# Shaping a minibinder against a yeast peroxiredoxin

The starting design is a 71-residue helical minibinder that rests mainly through its first and third helices on putative peroxiredoxin-A from Candida boidinii. All structures and binding outcomes here are computed predictions, and none comes from an experiment.

Target sequence: APIKRGDRFPTTDDVYYIPPEGGEPGPLELSKFVKTKKFVVVSVPGAFTPPCTEQHLPGYIKNLPRILSKGVDFVLVISQNDPFVLKGWKKELGAADAKKLVFVSDPNLKLTKKLGSTIDLSAIGLGTRSGRLALIVNRSGIVEYAAIENGGEVDVSTAQKIIAKL

Starting design: MSEEEEFRELVFIVSGYLFEGMDEEEEERLARRLGLSPEEFAEVKRAAYALYYGDDEEFERAFRRFLRRRQ

Predicted structure:
């Protein structure tokens, strides 16, 4: 079942990123911040795809200071894509220097499966991907709000919808 | 509301307009609406950019400068 309000956010380390200083991909250790930091999660089916690039991520980038001013420590953008693709996409989005907007690779969908949010996009050549959602996770590691899309739409998981719940 | 909470509320409000684009006249009108001097408004703007770039030290400096200007 998809993750929902009241659920615990996973603390296992199955995701990867390239740190702001660059270099090689390394693990993002969830156990180091889950239960101590407040963060927003934005899960998307794929880097560079038109809905993610044109409809979903621009709002989070434009509104990043508004989100952070509400006491959010950082925003995670999660997809199945590898860390090198995600770094390129972040630059394409104009957000290369936004240090609190962290692009995170879930290459084997292990985190996505724990969130209950896989989506099969094989019919259009994308394979199995992370479904579109947004979460607010509090400093106790509990999901305070979960906005899960029903398909490929950008509707309930927008930055504006998340800000309304902060 | 603490002084920091008030400052963050101002940053929230200004960010909503700043990153949509504002000319100088629009900024002046917003500053007046919020009861901010030009100098105070400038610190709120600096803090908004500091959040965007993840520059925690600059955010704190802008906050401290804002407080000094209000004294």
């Amino acid at each position: 079942a998809p993750i929902k309000r009241g659920d615990r956010f996973p603390t296992t380390d199955d995701v990867y990123y390239i740190p702001p200083e660059g270099g090689e991909p390394g693990p993002l250790e969830l156990s180091k911040f889950v239960k101590t930091k407040k963060f927003v999660v934005v899960s998307v089916p794929g880097a560079f795809t038109p809905p993610c690039t044109e409809q979903h991520l621009p709002g989070y980038i434009k509104n990043l200071p508004r989100i952070l001013s509400k006491g959010v420590d950082f925003v995670l953008v999660i997809s199945q894509n590898d860390p090198f693709v995600l770094k390129g996409w972040k630059k394409e989005l104009g957000a290369a220097d936004a240090k609190k907007l962290v692009f995170v690779s879930d290459p084997n969908l292990k985190l996505t499966k724990k969130l209950g949010s896989t989506i099969d996009l094989s019919a259009i050549g994308l394979g199995t991907r992370s479904g579109r959602l947004a979460l607010i996770v509090n400093r106790s590691g509990i999901v305070e709000y979960a906005a899960i899309e029903n398909g490929g739409e950008v509707d309930v998981s927008t930055a504006q919808k998340i800000i309304a719940k902060l | 509301m603490s002084e920091e909470e008030e400052f963050r509320e101002l940053v929230f409000i200004v960010s909503g307009y700043l990153f949509e684009g504002m000319d100088e006249e629009e900024e002046e009108r917003l500053a007046r609406r919020l009861g901010l001097s030009p100098e105070e408004f400038a610190e709120v703007k600096r803090a908004a950019y500091a959040l965007y770039y993840g520059d925690d030290e600059e955010f704190e400096r802008a906050f401290r400068r804002f407080l000094r200007r209000r004294q």

Binder residues F19, L51 and Y52 surround P65, which lies in a target helix. Nearby, binder F12 lies against target R66, K70 and I163, and binder Y53 against D97 in a target loop. Salt bridges join binder E20 to target K62 and binder D56 to target K100. Each mutant is made from, and compared with, the best design so far, called the working design.

## The patch around target P65

What happens with G16Y, S37D and L51E? Computed binding goes down sharply, and the mutant is set aside with no reliable pose. In helix 3, L51 had covered target P65, L68 and S69, a largely nonpolar patch where burying glutamate is probably costly. G16 only grazed target R66 and loop residue S37 had no steady contact, but either substitution could contribute.

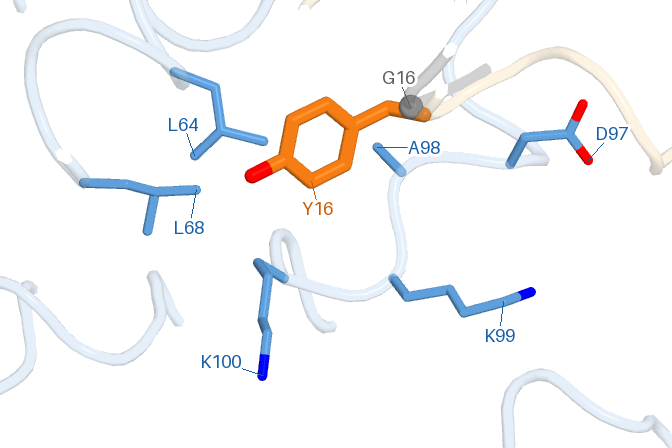
G16Y near target L64, L68 and D97, with the old binder overlaid on the new pose, the old side chain gray, the new one orange and target residues blue. Only one of the repeated predictions is pictured each time, with dashes for its possible hydrogen bonds; some don't hold up in repeat predictions, and the text doesn't count them.

How do F19D and Y52I fare? The pair is expected to hurt greatly and is dropped. F19 had rested on target P65, while Y52 touched target L64, P65 and A98 and hydrogen-bonded to the G94 backbone. No dependable pose remains, plausibly because aspartate suits a nonpolar surface poorly and isoleucine lacks tyrosine's reach and hydroxyl.

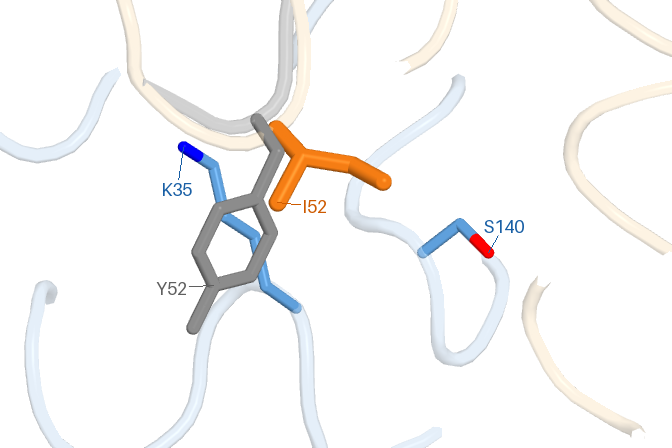
Y52I with target K35 and S140, the old binder overlaid on the new pose.

What about tryptophans, G16W and D56W? This mutant is far inferior by the score, cannot be placed with confidence and is not kept. Tryptophan may crowd the spot where helix 1 passes target R66, and it cannot replace the salt bridge from D56, in helix 4, to target K100.

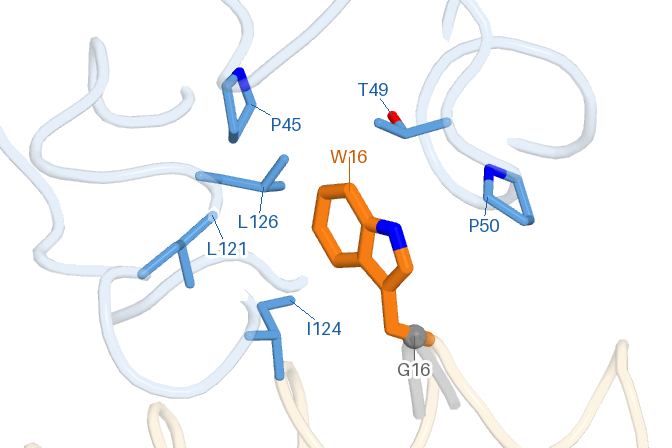
G16W with target P45, P50 and I124, the old binder overlaid on the new pose.

Where do F19Q, E20V and Y52F lead? They are predicted to weaken binding severely, so the starting design stays. Together they put a polar group where F19 met target P65, remove the charge paired with target K62 and delete the hydroxyl suited to bonding with target G94. The new pose is uncertain, and these effects cannot be separated.

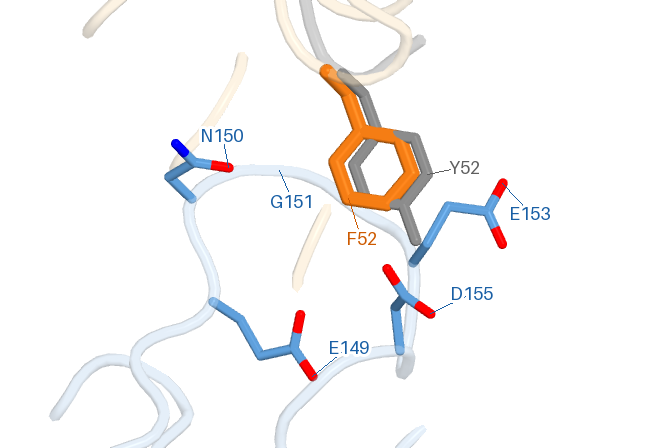
Y52F with target E149, N150 and E153, the old binder overlaid on the new pose.

## Helix 3 and the edges of the interface

What do A48V and Y53E do? Computed binding goes down, and the mutant is discarded. Valine settles against target P65, which alanine only brushed, but E53 largely loses tyrosine's contact with target D97. Repulsion between the two acidic side chains is a plausible cause.

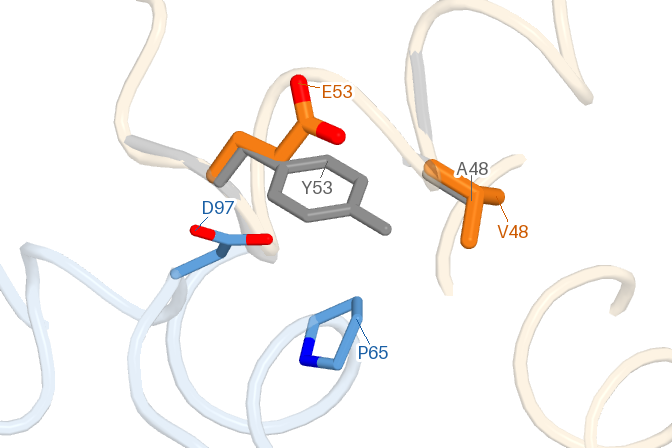
Y53E and A48V with target P65 and D97.

How do M1P, L10Y and E25G compare? The mutant is slightly superior by the score and becomes the working design. None of these positions steadily touches the target before or after. Binder R8 gains a hydrogen bond to the backbone of target L68, though the contacts do not reveal why.

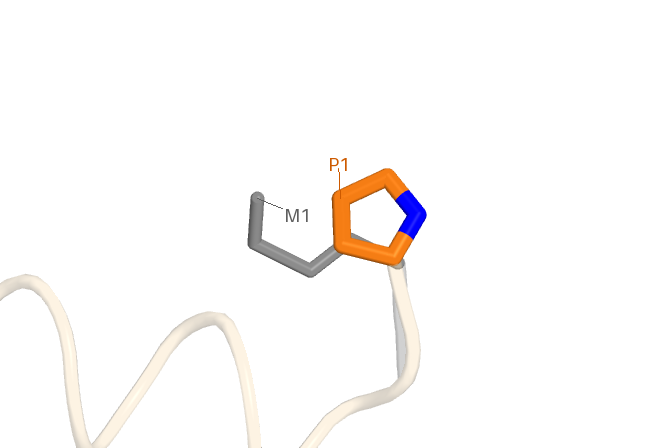
M1P, with no target residue close enough to draw.

What follows from L51Y and Y53R? The result is expected to be a much weaker binder, and it is left behind without a trustworthy pose. Tyrosine may be too bulky for leucine's place against target P65, L68 and S69. Arginine could in principle pair with target D97, which Y53 touched, but nothing here establishes that.

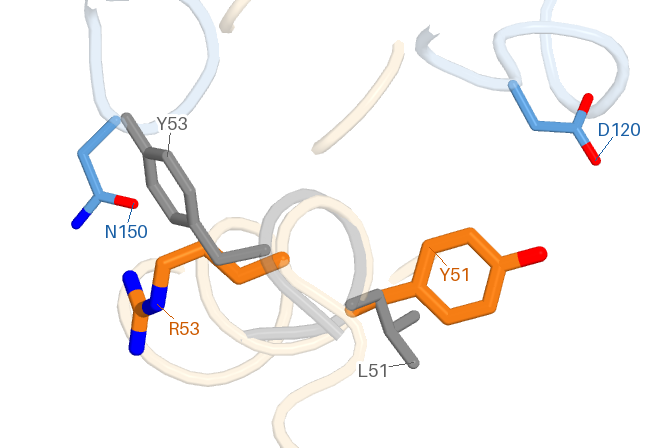
L51Y and Y53R with target D120 and N150, the old binder overlaid on the new pose.

## Helix 1 and its neighbors

What is the effect of S15A, F19M and R64Q? Computed binding goes up, and all three are carried forward. Flexible M19 lies against target K62 and N63, where F19 met P65, and binder R8 adds a hydrogen bond to the backbone of target S69. A15 skims target P65 and R66 as serine did, although alanine may steady the helix. Position 64 still makes no lasting contact, and no single substitution can take the credit.

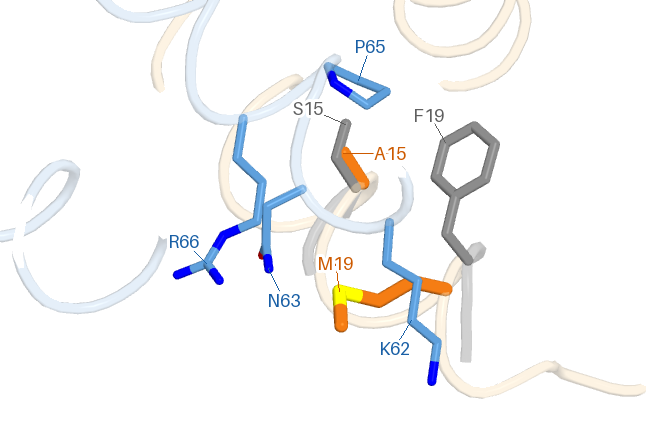
F19M and S15A with target K62, N63, P65 and R66.

How does the design take F12L, L51S and D56Q? They are expected to hurt badly and are rejected. Smaller side chains replace F12, which spanned target R66, K70 and I163, and L51, which covered target P65, L68 and S69. Glutamine also removes the charge facing target K100. Lost packing and attraction may together explain why no convincing pose emerges.

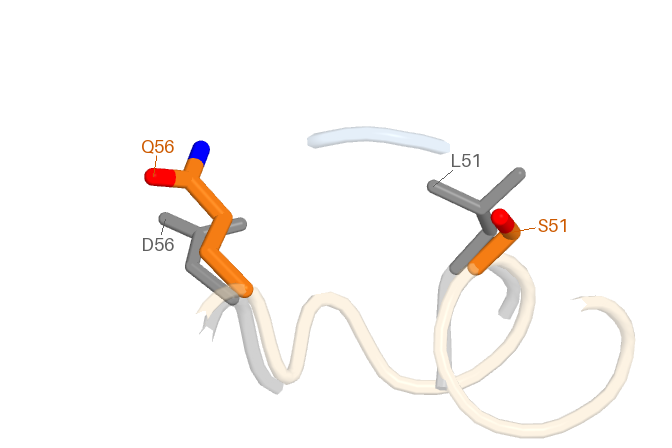
L51S and D56Q, the old binder overlaid on the new pose, with no target residue close enough to draw.

What comes of M19F, R33E, A48V and Q64R? Computed binding is about level, so the working design stands. F19 keeps target K62 and trades N63 for P65, which V48 also meets. Meanwhile binder R8 loses its bond to target L68, and binder V11 loses contact with target S69, so gains and losses may cancel. Positions 33 and 64 stay out of steady contact.

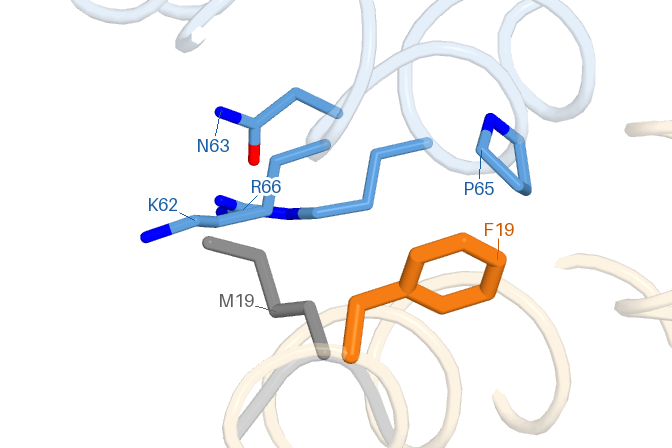
M19F with target K62, N63, P65 and R66.

And if M19F comes with R8E and V11I? This combination is predicted to weaken binding and is not adopted. E8 loses arginine's hydrogen bonds to the backbone of target L68 and S69, and binder D56 loses its salt bridge to target K100. I11 stays on target S69, F19 meets target K62 and P65, and binder Y52 gains target I61. R8E is a reasonable suspect, since a carboxylate cannot donate hydrogen bonds.

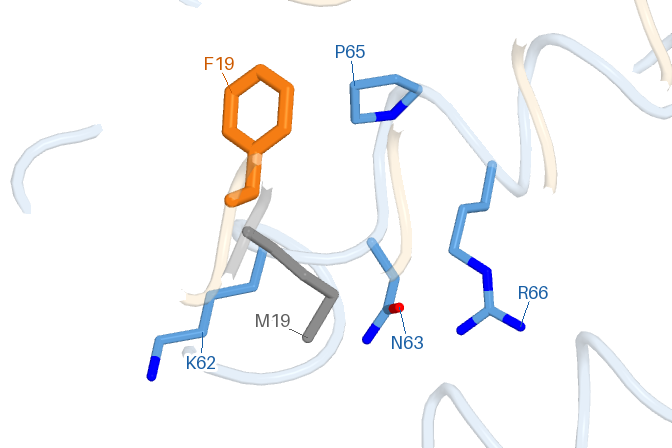
M19F beside target K62, N63, P65 and R66.

## The target loop around D97

What do M19F, G25E and Y53K bring? Predicted binding hardly changes, and the working design is retained. K53 only brushes target D97 and K99, suggesting that tyrosine's packing there is dispensable. F19 again meets target K62 and P65, and position 25 has no steady partner. Binder Y52 picks up target I61, while binder V11 leaves target S69.

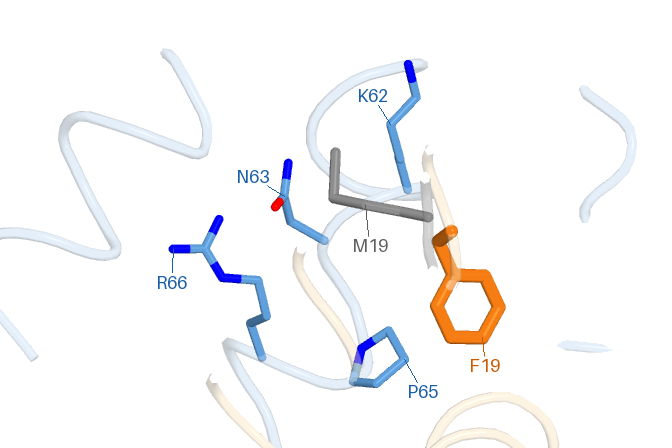
M19F shown with target K62, N63, P65 and R66.

How do R8L, Y52K and Y53A turn out? Computed binding goes down steeply, and the mutant is abandoned with its pose in doubt. Leucine cannot make R8's hydrogen bonds, and alanine offers little to target D97. Lysine puts a charge where Y52 lay among nonpolar target L64, P65 and A98, probably a poor match.

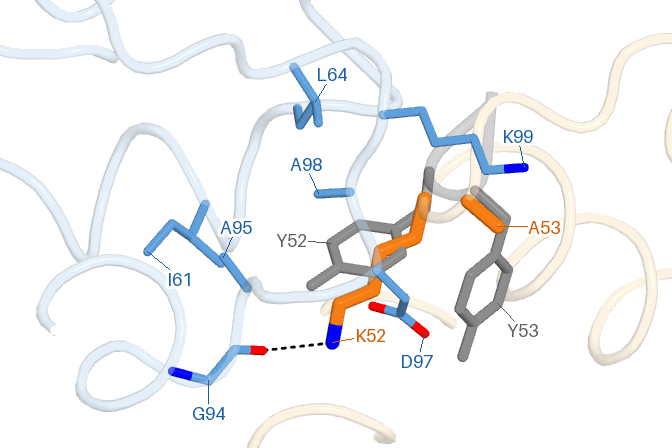
Y52K and Y53A with target I61, L64, G94, D97 and A98.

## The central patch and the scaffold behind it

What if A48V is paired with V44A? The pair is expected to help slightly, and both enter the working design. V48 turns a glancing contact with target P65 into closer packing, while position 44 has no steady contact either way. Alanine one turn away might make room for valine, but A48V is never tested alone.

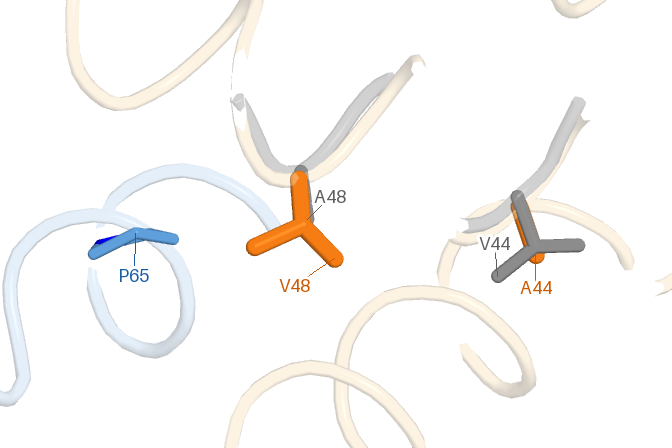
A48V and V44A with target P65.

What results from Y17P, E28R, A42E and R69L? They are predicted to strengthen binding, and all are kept. None steadily contacts the target before or after, though binder M19 now reaches target P65. Proline might reshape helix 1 near M19, but the contacts leave the gain largely unexplained.

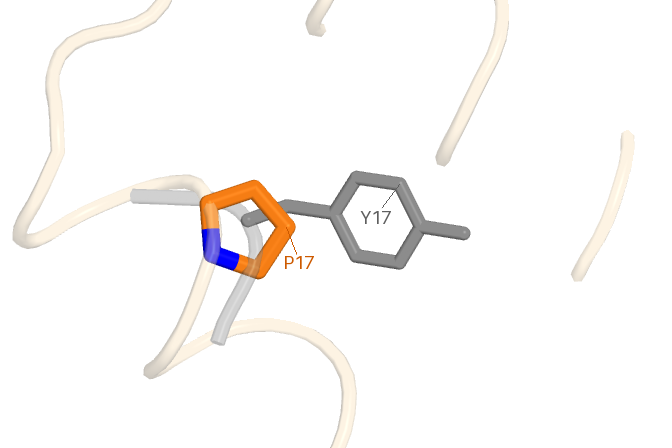
Y17P, with no target residue close enough to draw.

## The whole interface

This last mutant is the best overall. Its interface is confidently modelled, and it is expected to be a far stronger binder than the starting design.

Final design: PSEEEEFREYVFIVAGPLMEGMDEGEERRLARRLGLSPEEFEEAKRAVYALYYGDDEEFERAFQRFLRLRQ

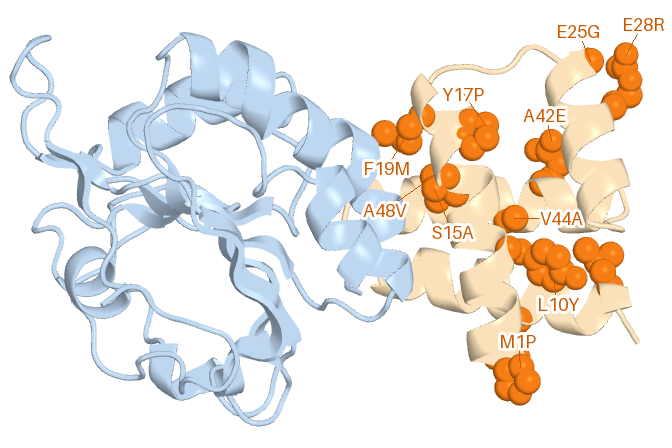
The final complex, with the target pale blue, the binder pale orange and side chains that differ from the start as orange spheres.

The predictions favor a nonpolar rim around target P65: small A15, flexible M19 (phenylalanine also appears tolerated), V48, L51 and Y52, which also bonds to the backbone of target G94. Beside it, they favor aromatic F12 against target R66, K70 and I163, a donor such as R8 for the backbone of target L68 and S69, and acidic E20 and D56 opposite target K62 and K100. Binder position 53 appears to accept tyrosine or lysine.

Because substitutions always come in groups, the cautions are inferences. The predictions favor avoiding bulky rings at binder position 16, acids at 8, 19 and 53, polar or larger replacements for L51, any replacement tried for Y52, and removal of either salt bridge.